Side-chain changes in a minibinder against lysozyme

The target is lysozyme: MTKPTRQMTKRGTELLIAREGSRSKMYLDSAGLPTIGVGHLLTRSELSSGKLYINGIAVRWRDGLSNDQIVHLFDHDNDVAETAVDSLIKVELADHQFDALASFTFNVGVDALRRSSLRRLLNAGDYAVVPDQLRRWIYAAGQPVLRNRREEEVRQWMTPYAA

The starting binder is: MSAEALRRLREARRKFERSGIKVRRERAFLVLKNQYGDLFVLDSEGELTFVDSEREARAFIEERSR

Structure prediction before any mutation:
Amino acid sequence: MTKPTRQMTKRGTELLIAREGSRSKMYLDSAGLPTIGVGHLLTRSELSSGKLYINGIAVRWRDGLSNDQIVHLFDHDNDVAETAVDSLIKVELADHQFDALASFTFNVGVDALRRSSLRRLLNAGDYAVVPDQLRRWIYAAGQPVLRNRREEEVRQWMTPYAA
Amino acid sequence: MSAEALRRLREARRKFERSGIKVRRERAFLVLKNQYGDLFVLDSEGELTFVDSEREARAFIEERSR
């Protein structure tokens, strides 16, 4: 049986983009990792080749990405995070909760969510531990630089969107 | 190099070192190496370029220093 993957709300997507920023040319993120577009970590292959594949088209990212290329790259990357939350979390989530976990997963990766105590405890029905579980994930490349990002996601988890 | 360019490189050096990046200056450039060994060259205008090796970093800098 096939059903559509749950997607982040527009509000949640806008918050995620604001957290990541958007740049047409490569930069180093807070952990010193090579990044382009909206939080896209360049793989070693992409770094070595100078190429990204966006909608099946090779793009020379060293020349900078167009706005359209940035949007398509982000849509693909965000779909991975949304799919991971939708498939790995087995309990009901309000929109602000789903969006917070998608933002978290976008940042730390699918494997991190899969292995996390956050996932296990939440799936056991323990919604109350999620803020503290999020706060445990402050390292990127061995540097404790994600505290502020986690606090934003905690606030999102705890705060229903206005009607 | 100008005083403004030198100030920009010093500021960039402090920023990257706070993120755990190894930094050295070579002429009017910074050579950056992150925790995974990836190498980059930063010019005084803030342009960042990925390079595959120390040899490539030197070649990049030599070409732009002529």

Nothing here is measured in a lab; all structures and effects on binding are computed predictions.

Is predicted binding gained or reduced with F50->I in the binder? Neither; it is about unchanged. F50, on the fourth strand, rests against the target's M26 and L47, and the smaller isoleucine keeps only M26. The L47 contact therefore seems dispensable here. The template, meaning the best design so far and the basis for each trial, remains the starting sequence.

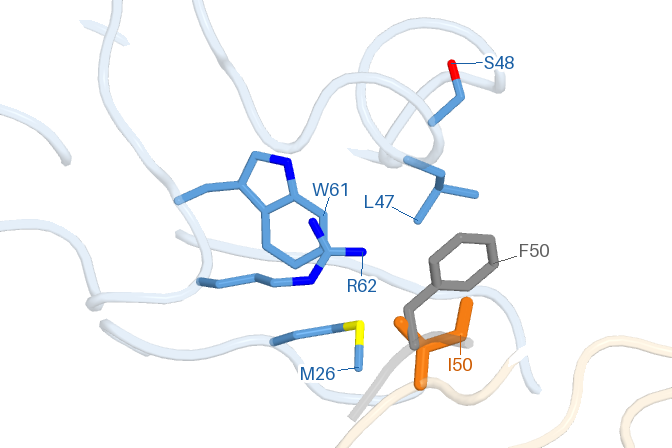
F50->I near target M26, L47 and S48, with the old side chain gray, the new one orange and target residues blue. Throughout, dashed lines are the polar contacts of just the one model drawn; the text follows the consensus of the predictions, so the two can differ.

Where does N34->F belong: stronger binder, weaker binder or no change? A much weaker binder, by prediction. N34, on the binder's second strand, hydrogen bonds to the backbone of target G32. Phenylalanine cannot make that bond and needs more room, which may be why the variant has no reliable docked position. The template keeps N34.

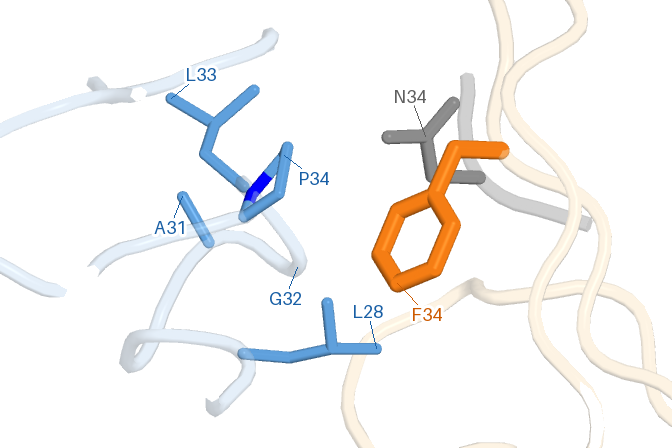
N34->F overlaid on the template's pose, beside target G32, L33 and P34.

Would F16->P be worth keeping for binding? No, predicted binding declines. F16 extends from the binder's first helix to lie against target L28, while the proline variant cannot be placed with confidence. Proline removes the aromatic ring and tends to disrupt helices, and either could account for the loss.

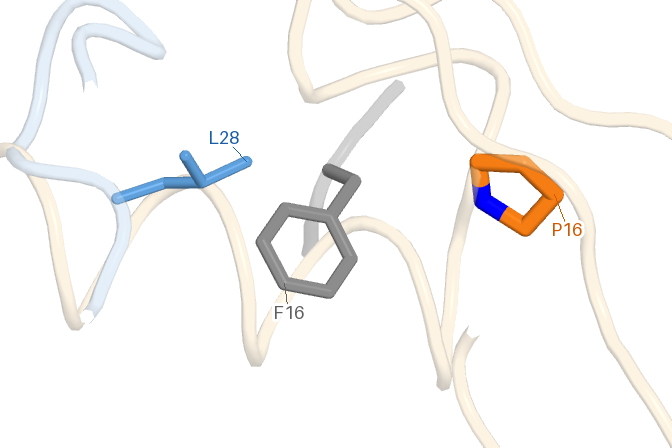
F16->P overlaid on the template's pose, beside target L28.

What is the likely effect of D38->A? Likely a loss in binding. D38, on the binder's third strand, forms a salt bridge with target R44. With alanine, no dependable bound arrangement emerges. It probably gives up the charge pair while offering too little surface in return, and the mutation is dropped.

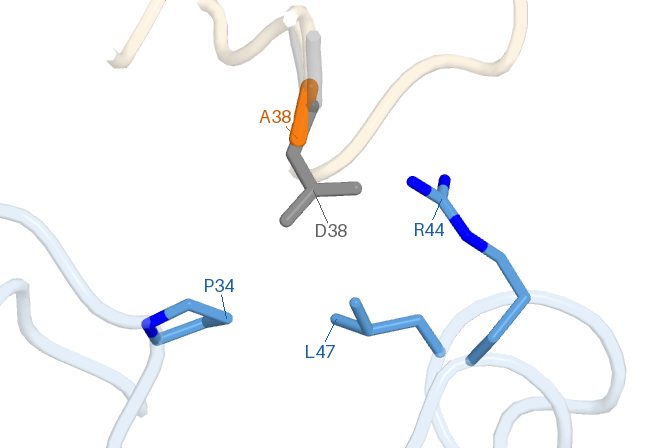
D38->A with target P34, R44 and L47.

Should we expect N34->R to bind worse than the template? Yes, it is predicted to be worse. Arginine can donate hydrogen bonds, but its polar end sits much farther out than the amide with which N34 reaches the backbone of target G32. The docking becomes uncertain, suggesting that polarity alone is not enough at this strand position.

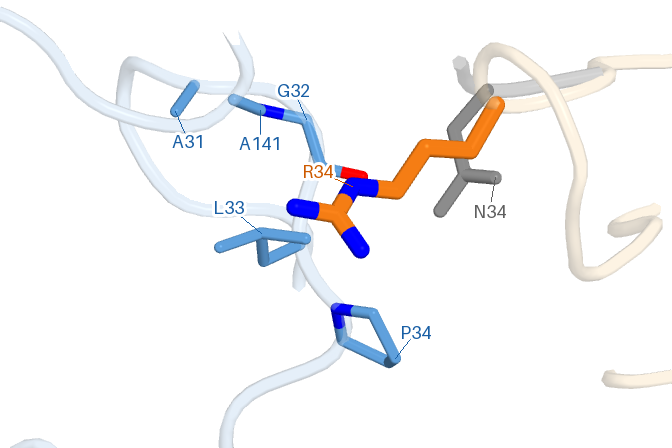
N34->R overlaid on the template's pose, near target G32, L33 and A141.

Does N34->H gain or lose binding? It loses a great deal in the prediction. Histidine is polar and closer to asparagine in length, yet the modelled complex is again unreliable. Its rigid ring may be unable to reproduce the geometry of the bond to target G32.

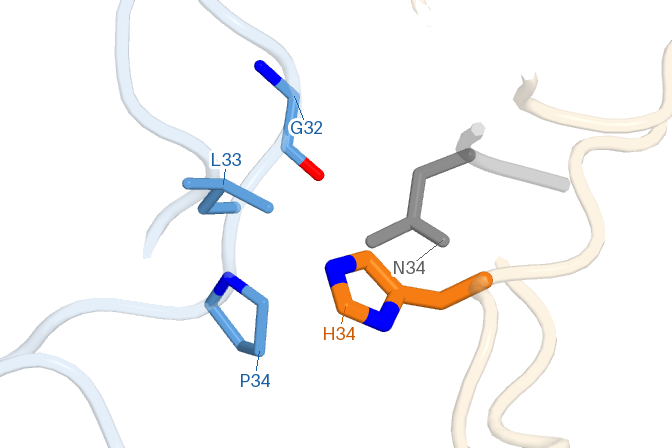
N34->H with target G32, L33 and P34.

Is the I21->N variant a stronger binder, a weaker one or much the same? Predicted to be weaker. I21 sits in a binder loop and nestles against target G32, where the lack of a side chain leaves the backbone accessible. Asparagine leaves the binder's placement in doubt, perhaps because a polar amide is costlier to shield from water than a hydrocarbon. I21 stays.

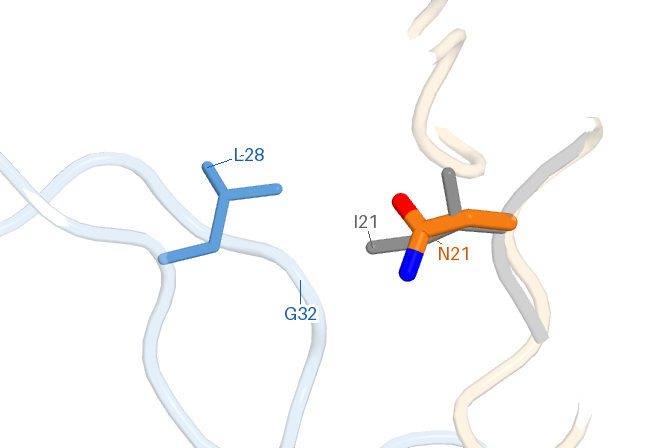
I21->N with target L28 and G32.

If N34->L were adopted, would it earn its place? No, binding is expected to decline. Leucine resembles asparagine in size and branching, but its side chain cannot hydrogen bond to target G32, and no convincing pose results. This suggests that the bond itself matters, beyond any problem of bulk.

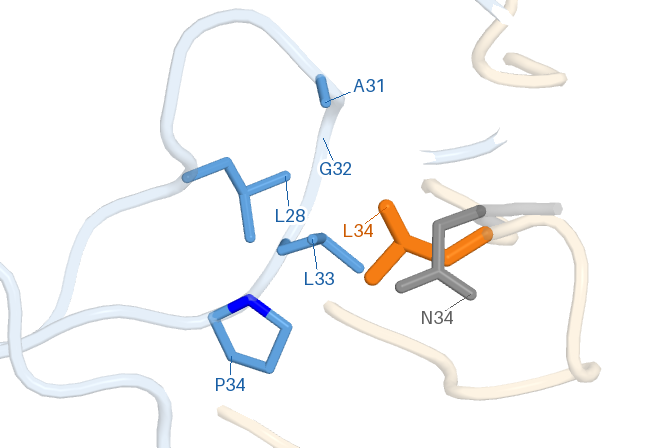
N34->L overlaid on the template's pose, beside target G32, L33 and P34.

What is F50->M likely to do? Likely nothing much to binding. Flexible, nonpolar methionine touches both target M26 and L47, as phenylalanine does. Taken with the isoleucine result, this implies that the position accepts several hydrophobic shapes and has no need of a ring. The template retains F50.

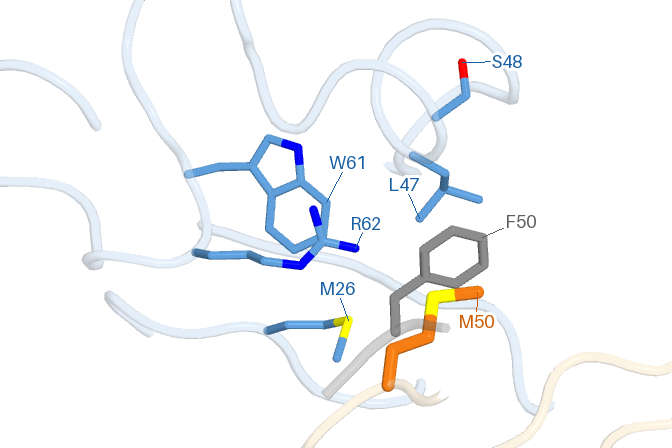
F50->M with target M26, L47 and S48.

Should the E47->D variant bind less well than the template? No, it is predicted to bind about equally. E47, on the binder's fourth strand, makes a salt bridge with target K25, whereas the shorter aspartate only grazes that lysine. Binder F50 also loses contact with target M26. A negative charge nearby may be sufficient without a close pairing, but with nothing gained, E47 stays.

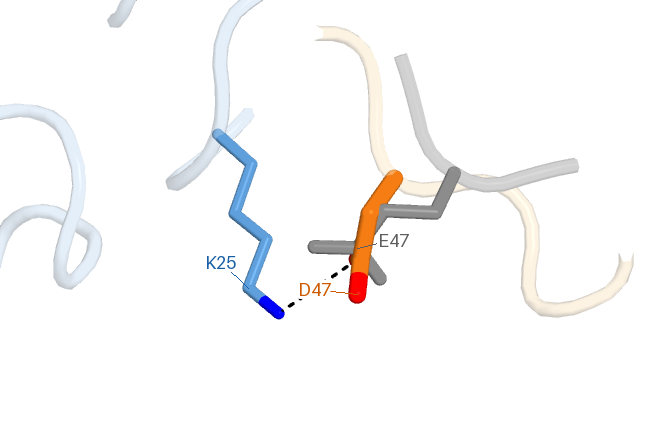
E47->D with target K25.

Does binding rise or fall with D52->E? It is predicted to rise. D52 lies in a binder loop and has no consistent contact with the target. Glutamate carries the same charge one carbon farther out and just brushes target S48, a touch too faint to explain the gain. This variant becomes the template.

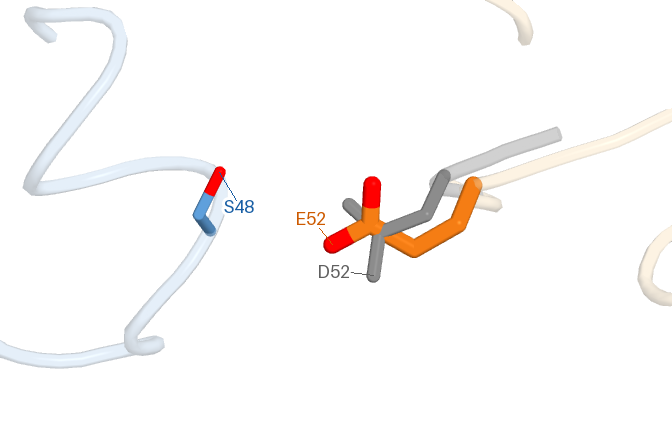
D52->E with target S48.

How should D38->V be sorted: stronger, weaker or unchanged? Far weaker, according to the prediction. Valine removes the salt bridge to target R44, and the binder no longer docks in a trustworthy way. Valine usually suits strands, so the likelier problem is that its short, branched side chain cannot reach a replacement contact. The mutation is set aside.

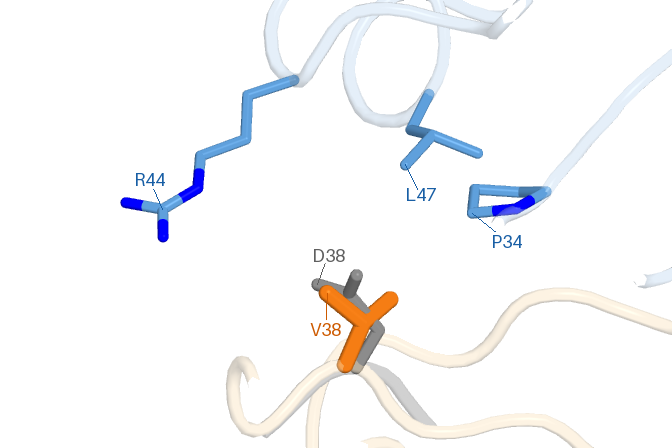
D38->V with target P34, R44 and L47.

Is F40->Q worth adopting for binding? No, predicted binding falls sharply. From the binder's third strand, F40 presses against the target's M26, L28 and P34, which together form a hydrophobic patch. Polar, flexible glutamine is a poor match for such a surface, and the variant's position on the target is unclear. F40 appears to be an anchor and is retained.

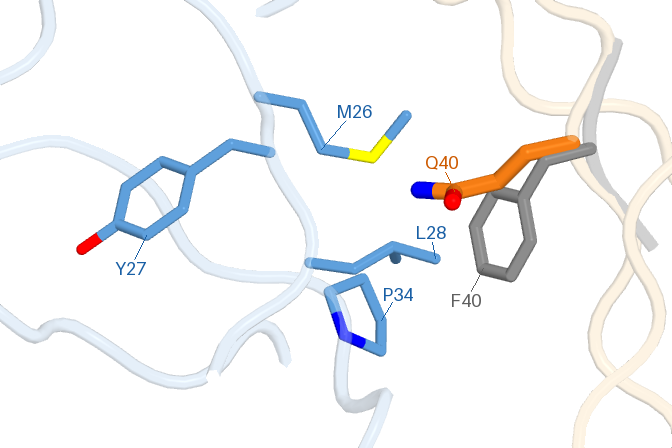
F40->Q overlaid on the template's pose, beside target M26, Y27, L28 and P34.

What is the probable result of E47->M? Probably a loss in binding. Methionine still lies along target K25 but cannot form glutamate's salt bridge. A new hydrogen bond from binder Q35 to the backbone of target A141 does not make up the difference. Since aspartate is tolerated here, negative charge looks like the useful feature, and the template is unchanged.

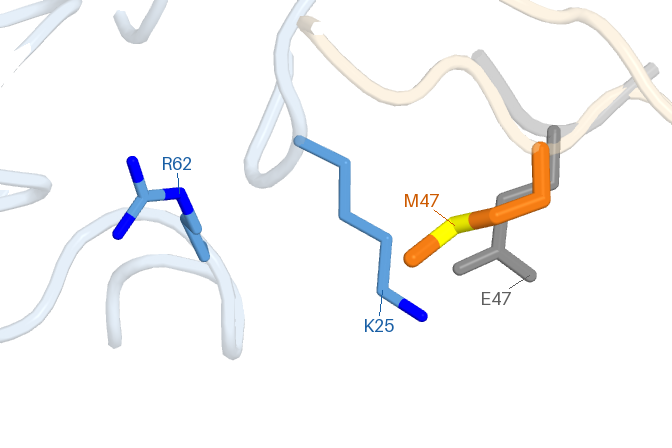
E47->M with target K25 and R62.

Would S19->M be expected to bind worse than the template? No, it is predicted to bind far better. S19, on the binder's first helix, hydrogen bonds to the backbone of target S30 in the starting design, but only skims that residue in the current template. Methionine settles against S30, while binder I21 loses its contact with target G32 and binder Q35 its contact with target A141. The longer side chain plausibly covers more surface, and methionine also favors helices more than serine does. The mutation joins E52 in the template.

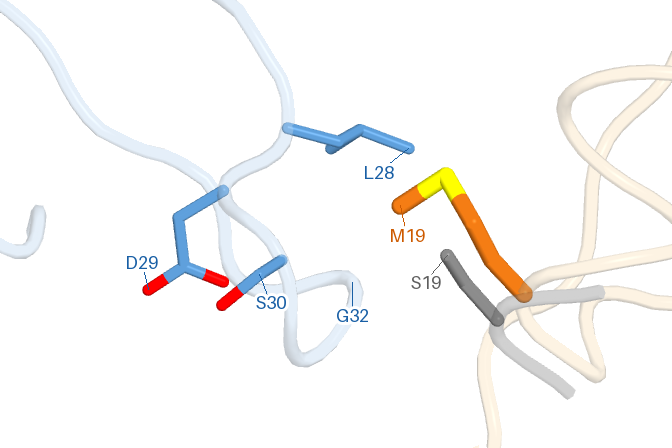
S19->M with target L28, D29, S30 and G32.

Is binding gained or reduced with D38->L? Gained, in the prediction, and the mutation is kept. Leucine gives up the salt bridge to target R44 and leans on the nonpolar ring of target P34, while binder E52 now pairs with R44. Leucine may succeed where alanine and valine fail because it reaches far enough to replace the lost contact. Those trials used earlier templates, however, so the background may matter too. E52 alone is evidently not enough, since the valine variant also has it.

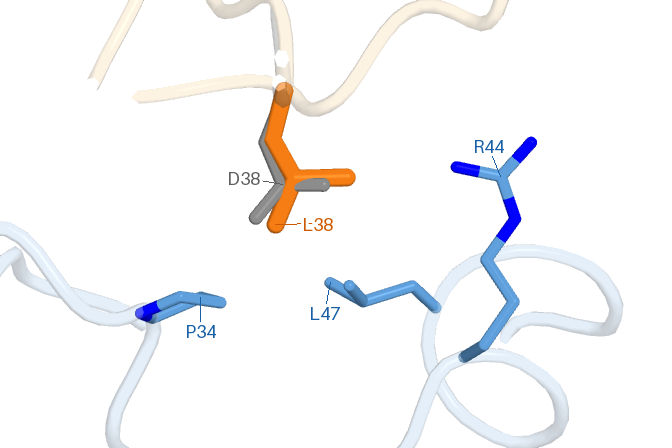
D38->L with target P34, R44 and L47.

The best design overall is S19->M + D38->L + D52->E. Its interface is modelled with confidence, and it is predicted to bind far better than the start.

Its sequence is: MSAEALRRLREARRKFERMGIKVRRERAFLVLKNQYGLLFVLDSEGELTFVESEREARAFIEERSR

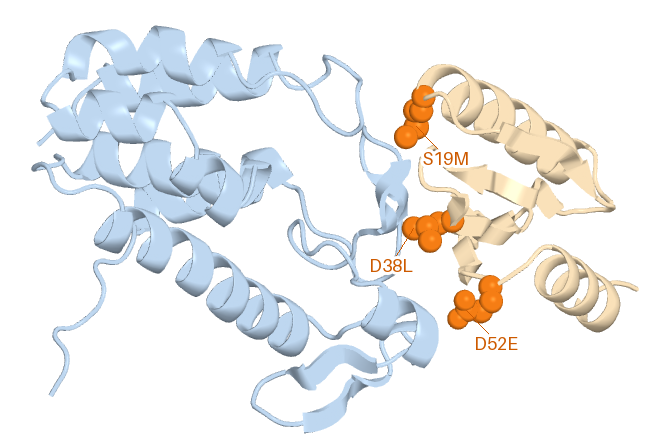
The final complex, with lysozyme pale blue, the binder pale orange and the side chains from S19->M + D38->L + D52->E as orange spheres.

For this target, the predictions favor hydrophobic cover over lysozyme's M26, L28 and P34. Binder F40 spans that patch, with F16 on target L28 and L38 on target P34. Binder L48 lies across target M26, Y27 and L28, and binder Y36 meets target L33 and A141, though neither is tested by mutation. Methionine is strongly preferred to serine at binder position 19, facing target S30, while position 50 accepts phenylalanine, isoleucine or methionine.

Among the binder's polar residues, the predictions favor asparagine at 34 for the backbone of target G32, an acidic side chain at 47 near target K25, and glutamate at 52, which in the final design pairs with target R44 and hydrogen bonds to target S48. They disfavor proline at binder position 16, asparagine at 21, glutamine at 40, methionine at 47, short nonpolar side chains at 38, and every replacement tried at 34, above all those with rings.